Mutating a minibinder against the methyltransferase RsmD

The starting design is a helical minibinder of 92 residues that rests its first and third helices against a patch made mostly of target loops. The target is RsmD, the 16S rRNA (guanine(966)-N(2))-methyltransferase from Bdellovibrionales. All structures and outcomes here are computed predictions, not laboratory measurements.

Target sequence: MRIISGKYKGRQLVNFKADHIRPTMDRVKETIFNKWMMYVDGAKVLDLFAGTGNLGIEALSRGAIHVTFVENNNKSMNILKENLQLLKINLSEYQIQLKDVMAFARQKSDTNYDLIFIDPPFTEKMAHDVMNAVGKSKLFGTHTRIVIESIKQERIDDTYGDLVCYDRLDYGDKFLSFFAQPE

Starting design: EELTEEEIEEVLKEFAHAAEGFLERYRRRYEEQHGPAELEDLLAYVSDESMEGFAGAVRILAQGYPPRTRRRLVEFADRLLREHRRAKRRAQ

Modelled complex:
């Protein structure tokens, strides 16, 4: 996987062993960052289910000022750390939380994030439960934009508390859903 | 087909709101260091790189509009950069 734009443009990220779904991932990433082109610079970002850091590191490349990476898988976390080191990303620009996303969302927070990425493992069919937890949390405010990727077989509603889906894109076997508070 | 002047003004309003949101992303950090901010303070506080990045995004998005609207958006981006530079000089 490559960084598409910004100060790390063209840099290759370390990933798990070879996988046949690379082109679809790049298309999703391009869509998110094209839609959020005016919102990334200066942003405080939350990357839930961070994986190898693909989304959060792209945000840093495009001018986000800080990313909190939440990931509970040690293997993924080690690759995330390797990618941050490879790019020499300053420790002041990120925080890593080795933690379950649901537990993270339930904890008390004093931070509203500007952008939230949510890319849960599809085998768990967690999209509805994750959005419920986020909707009840203090992770967002009226300025926050949220994106979640889900498979078509799992439930994802148009509202979760004050969060309302304002765009949903169909990628064949997946949805990409965008949420914010109205107004 | 080109937008009416009223439609162009609505587009410019949307971009102006985005610019205000961009500056607001820096308010918390500014106020932690300096106390309450006016908009001009935020305009001066944002780095040259960040302001140039935002203005660049406006220019890229402008390419999706008809010629008169695109020209107005490019002018808006240029004006943001000029106001940023002026605010930085006043803060020195």
């Amino acid at each position: 996987m490559r960084i598409i734009s910004g100060k790390y443009k063209g840099r290759q990220l370390v990933n798990f062993k070879a996988d046949h779904i690379r082109p679809t991932m790049d298309r999703v990433k391009e869509t998110i960052f094209n839609k959020w082109m005016m919102y990334v610079d200066g942003a405080k970002v939350l990357d839930l289910f961070a994986g190898t850091g693909n989304l959060g590191i792209e945000a840093l490349s495009r001018g986000a000022i800080h990313v909190t990476f939440v990931e509970n898988n040690n293997k993924s976390m080690n690759i995330l750390k390797e990618n941050l080191q490879l790019l020499k990303i300053n420790l002041s620009e990120y925080q890593i939380q080795l933690k379950d996303v649901m537990a993270f969302a339930r904890q008390k927070s004093d931070t509203n994030y500007d952008l939230i990425f949510i890319d849960p493992p599809f085998t768990e069919k967690m999209a509805h439960d994750v959005m419920n937890a986020v909707g009840k949390s203090k992770l967002f405010g009226t300025h926050t934009r949220i994106v979640i990727e889900s498979i078509k077989q799992e439930r994802i509603d148009d509202t979760y508390g004050d969060l309302v889906c304002y765009d949903r894109l169909d990628y064949g076997d997946k949805f990409l859903s965008f949420f914010a508070q109205p107004e | 087909e080109e937008l009416t002047e009223e439609e162009i003004e609505e587009v410019l309003k949307e971009f102006a709101h985005a610019a205000e949101g961009f500056l607001e992303r820096y308010r918390r950090r500014y106020e932690e260091q300096h106390g309450p901010a006016e908009l001009e303070d935020l305009l001066a506080y944002v780095s040259d790189e960040s302001m140039e990045g935002f203005a660049g995004a406006v220019r890229i998005l402008a390419q999706g509009y008809p010629p008169r609207t695109r020209r107005r958006l490019v002018e808006f981006a240029d004006r943001l950069l000029r106001e940023h530079r002026r605010a930085k000089r006043r803060a020195q």

The binder's F15, A18, F54 and L61 gather around target M38, while its A57 and I60 meet target M37. Beside this hydrophobic patch, binder R25 hydrogen-bonds to the target backbone at M38 and D41, and binder Y26 and S50 also hydrogen-bond to target D41.

What does F54I do in helix 3? The candidate ranks far lower than the starting design. The phenylalanine lies against target M38, and with isoleucine the binder has no reliable predicted placement. Both side chains are hydrophobic, so the ring's reach and flat face probably matter. F54 stays.

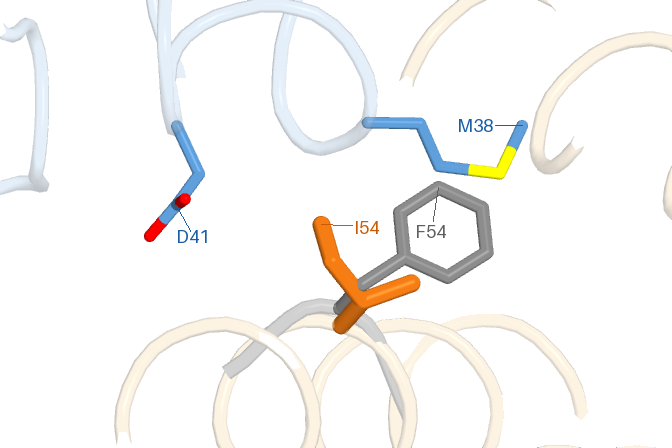
F54I is overlaid on the earlier pose, with the old side chain in gray, the new one in orange and target M38 and D41 in blue. Only one of the repeated predictions is pictured each time, with dashes for its possible hydrogen bonds; the discussion ignores those that don't recur across predictions.

How does I60A fare in the same helix? Predicted binding is essentially unchanged. Isoleucine rests on target M37, whereas the smaller alanine only grazes it, which suggests that this contact contributes little. The mutation is not carried forward.

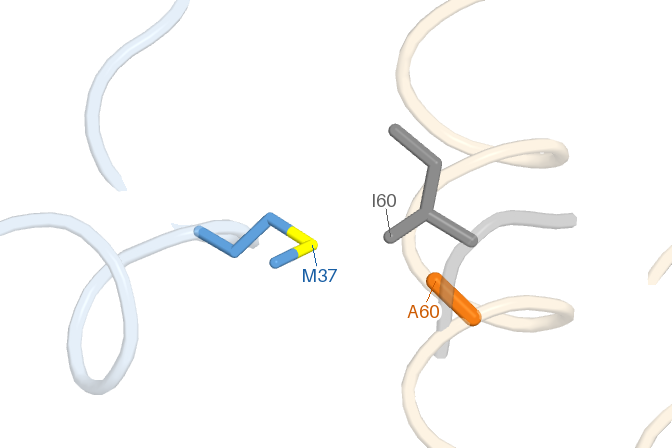
I60A is shown beside target M37.

What comes of H17F/A55V/L81E/E83L? The predicted effect is large and positive. In helix 1, histidine 17 has no lasting target contact, but phenylalanine settles against target H143 and E183. Binder E20 also gains contact with target H143, while binder F22 loses its contact with target D41. Position 55 in helix 3 and positions 81 and 83 in helix 4 have no consistent contact before or after.

The new ring plausibly widens the interface, though the gain cannot be assigned to any one mutation. All four are carried forward in what is now the best design so far.

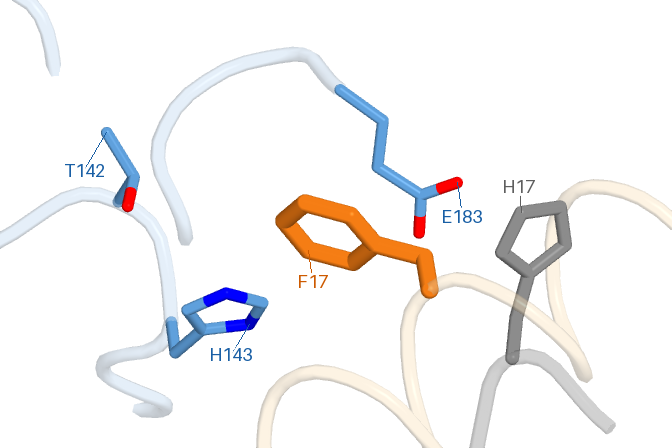
H17F is shown with target T142, H143 and E183.

What happens with R29N, farther along helix 1? Predicted binding is much weaker than for the best design so far. Arginine leans on target I65, and the asparagine candidate cannot be placed with confidence. Arginine's long hydrocarbon stem may reach a hydrophobic surface that a short, polar amide cannot. R29 is kept.

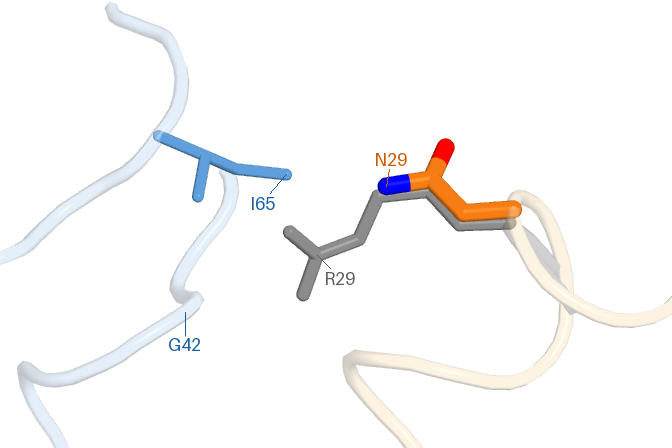
R29N is laid onto the earlier pose near target G42 and I65.

How does the model respond to L61V in helix 3? It ranks the candidate far lower. Leucine spans target M37 and M38, but valine reaches only M38. Binder A18 also loses target M38, and binder R29 loses target I65, although binder R25 gains a hydrogen bond to the backbone of target Y39. The shorter side chain seems to loosen the fit beyond its own position, and L61 remains.

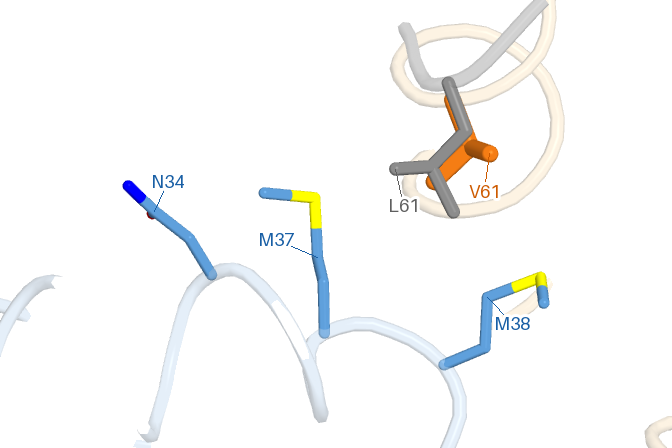
L61V is shown with target N34, M37 and M38.

What is the effect of E20N/G21Y/R25L/R29L, all in helix 1? By the model, this candidate is far less likely to bind. Beforehand, binder E20 contacts target H143 and binder G21 just brushes it, while the arginines engage the target's M38–A43 loop, D114 and I65. Afterward, no dependable pose emerges. A leucine side chain cannot supply R25's hydrogen bonds, and tyrosine may crowd the space that glycine leaves, but these effects cannot be separated. None of the mutations is kept.

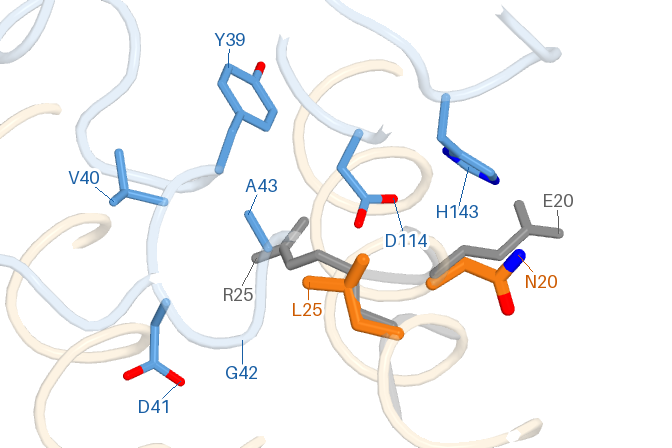
R25L and E20N are overlaid on the earlier pose with target Y39, V40, D41, G42, A43, D114 and H143.

What about E1M, at the binder's N-terminus? The candidate ranks higher. Neither glutamate nor methionine makes a persistent target contact from this loop position, so the contacts do not explain the gain. M1 joins the best design so far.

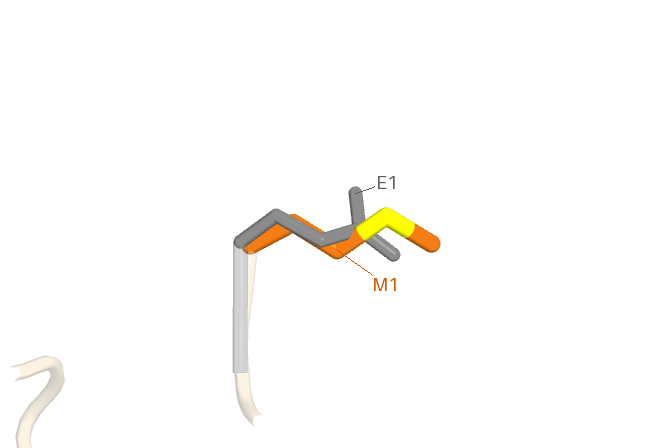
E1M is shown with no target residue near enough to draw.

How does F17E compare? Predicted binding is far weaker. The ring lies against target H143 and E183, and with glutamate the binder's placement becomes uncertain. Losing that broad surface is a likely cause, perhaps compounded by a negative charge near target E183. F17 is retained.

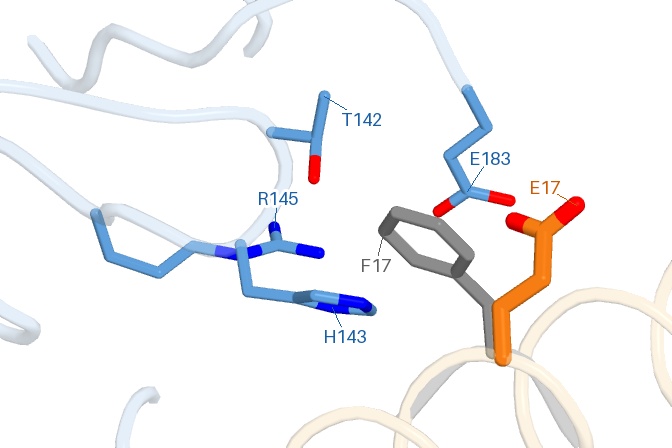
F17E is laid onto the earlier pose beside target T142, H143, R145 and E183.

What does S50D bring to helix 3? Its predicted effect is strongly negative. The serine hydroxyl hydrogen-bonds to target D41, whereas the aspartate candidate has no well-defined pose. Aspartate normally cannot donate that bond and would probably repel the target's carboxylate. S50 stays.

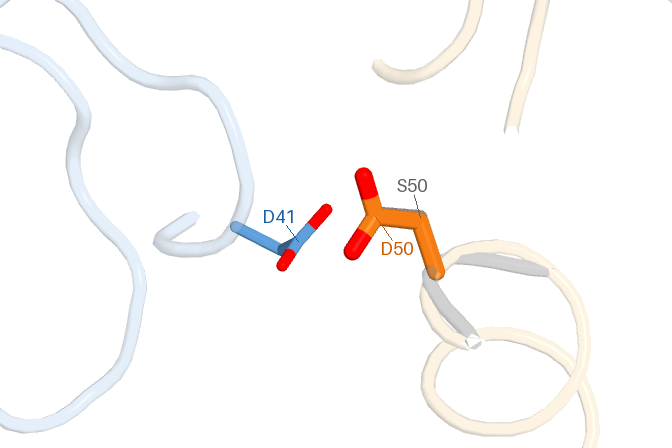
S50D is overlaid on the earlier pose next to target D41.

Where does E14R/F17K/R25Y/R29M land? It ranks far below the best design so far and is set aside. Binder E14 only skims target E183, but F17, R25 and R29 make firmer contacts along helix 1, and the mutated binder cannot be positioned reliably. Positive charges near target E183 might be attractive in principle, yet any such benefit appears too small to offset the combined changes.

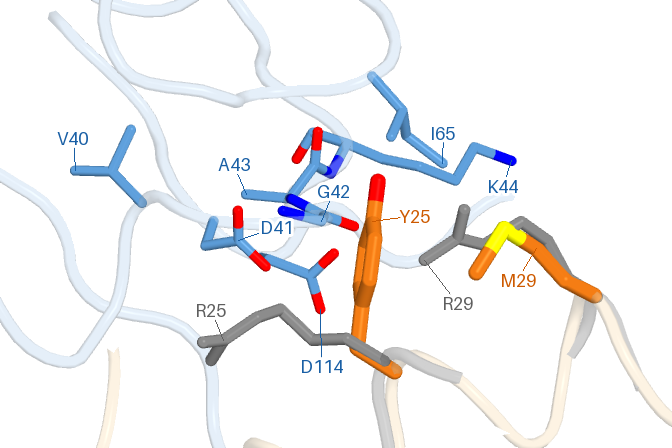
R25Y and R29M are laid onto the earlier pose with target V40, D41, G42, A43, K44, I65 and D114.

What follows from F17K/S50A/E52L/L61E? The model finds binding much less likely. It gives no trustworthy pose once the binder loses its ring against target H143 and E183, its serine hydroxyl at target D41 and its leucine across target M37 and M38. Binder E52 has no regular contact to lose. A charge beside the methionines is probably costly, though no single mutation can be blamed. The set is dropped.

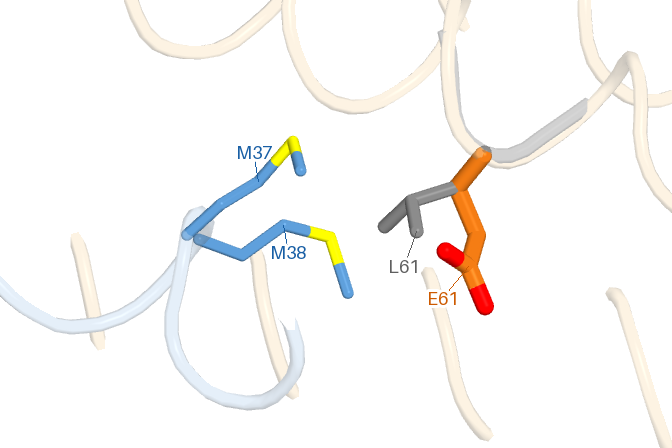
L61E is overlaid on the earlier pose beside target M37 and M38.

How does L42V fare in helix 2? Predicted binding is stronger, and this candidate becomes the best design so far. Binder position 42 has no sustained target contact with either side chain. An effect on the binder's own fold is conceivable, but the contacts offer no explanation.

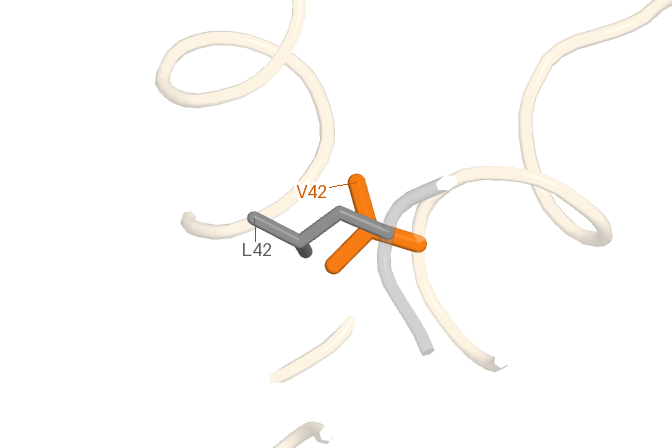
The binder's L42V is shown with no target residue in drawing range.

What happens with F17S/G21Y/R25T/Y26L in helix 1? The predicted effect is large and negative. In the best design so far, binder R25 hydrogen-bonds to the backbone of target M38, Y39 and D41, and binder Y26 bonds to target D41 while resting on target G42. The candidate has no convincing placement. Threonine is probably too short to replace arginine, and leucine lacks tyrosine's hydroxyl, but the lost ring at binder position 17 and the added bulk at 21 may also contribute. None is carried forward.

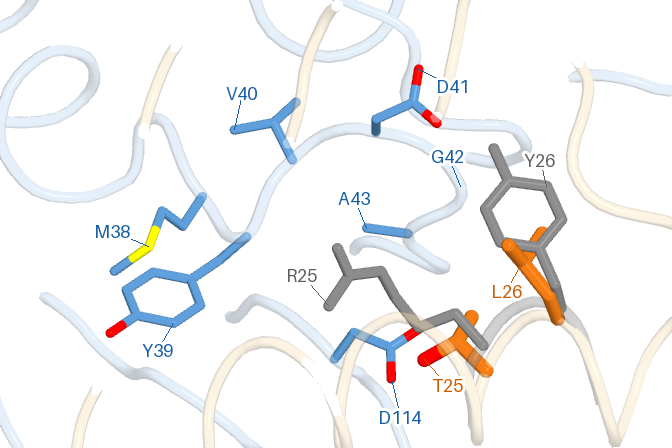
R25T and Y26L are laid onto the earlier pose with target M38, Y39, V40, D41, G42, A43 and D114.

What does R25K do on its own? The candidate ranks far lower. Besides bonding to the target backbone, arginine nestles against target Y39, G42, A43 and D114, and with lysine the pose is unresolved. Positive charge alone therefore seems insufficient. Arginine's flat guanidinium group can donate hydrogen bonds across a wider span than lysine's amine. R25 is kept.

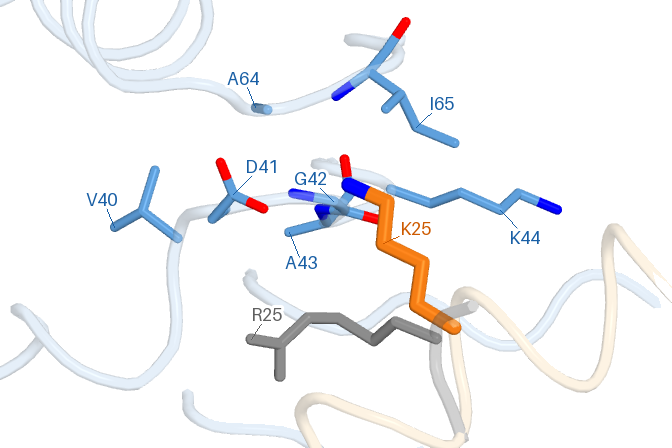
R25K is overlaid on the earlier pose with target V40, D41, G42, A43, K44, A64 and I65.

How does R25N compare? Predicted binding is much weaker. Arginine's network with the target loop gives way to an uncertain placement. Asparagine can donate hydrogen bonds but is short and neutral, so together with R25K this suggests that the site depends on arginine's combination of reach and bonding geometry. The mutation is not kept.

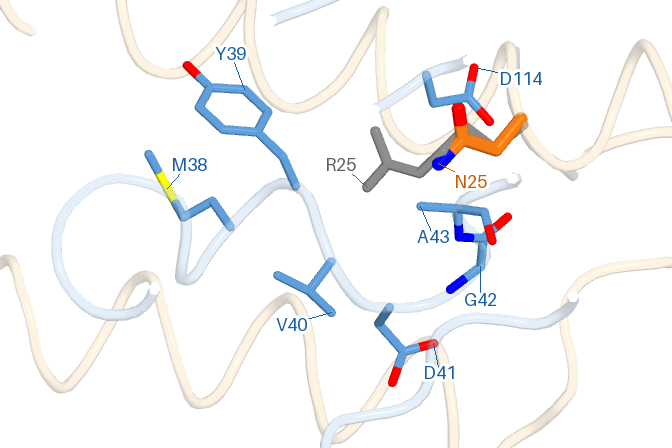
R25N is shown with target M38, Y39, V40, D41, G42, A43 and D114.

The best design overall carries E1M/H17F/L42V/A55V/L81E/E83L. It ranks far higher than the starting design, and its interface is predicted with confidence. In that complex, binder R28, which starts near the like charge of target K44, forms a salt bridge with target D114.

Final design: MELTEEEIEEVLKEFAFAAEGFLERYRRRYEEQHGPAELEDVLAYVSDESMEGFVGAVRILAQGYPPRTRRRLVEFADRLERLHRRAKRRAQ

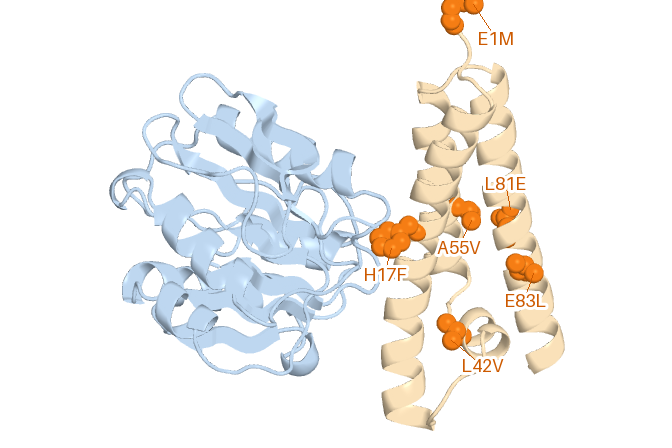
The whole final complex is shown with the target in pale blue, the binder in pale orange and the side chains that differ from the start as orange spheres.

Against this target, the predictions favor a binder that covers the methionines and hydrogen-bonds to the loop that carries them. Target M37 and M38 are best served by sizeable hydrophobic side chains, notably phenylalanine at binder position 54 and leucine at 61, while position 60 tolerates alanine. For the loop, the predictions favor arginine at binder position 25 and serine at 50, facing target D41. Binder Y26 shares in that network, though it is never mutated alone. At the edges, they favor phenylalanine at binder position 17, against target H143 and E183, and arginine at binder position 29, against target I65.

By the model, the changes to avoid in the binder are smaller, beta-branched side chains at 54 or 61, acidic ones at 17 or 50, a short polar one at 29, and replacement of R25, even by lysine.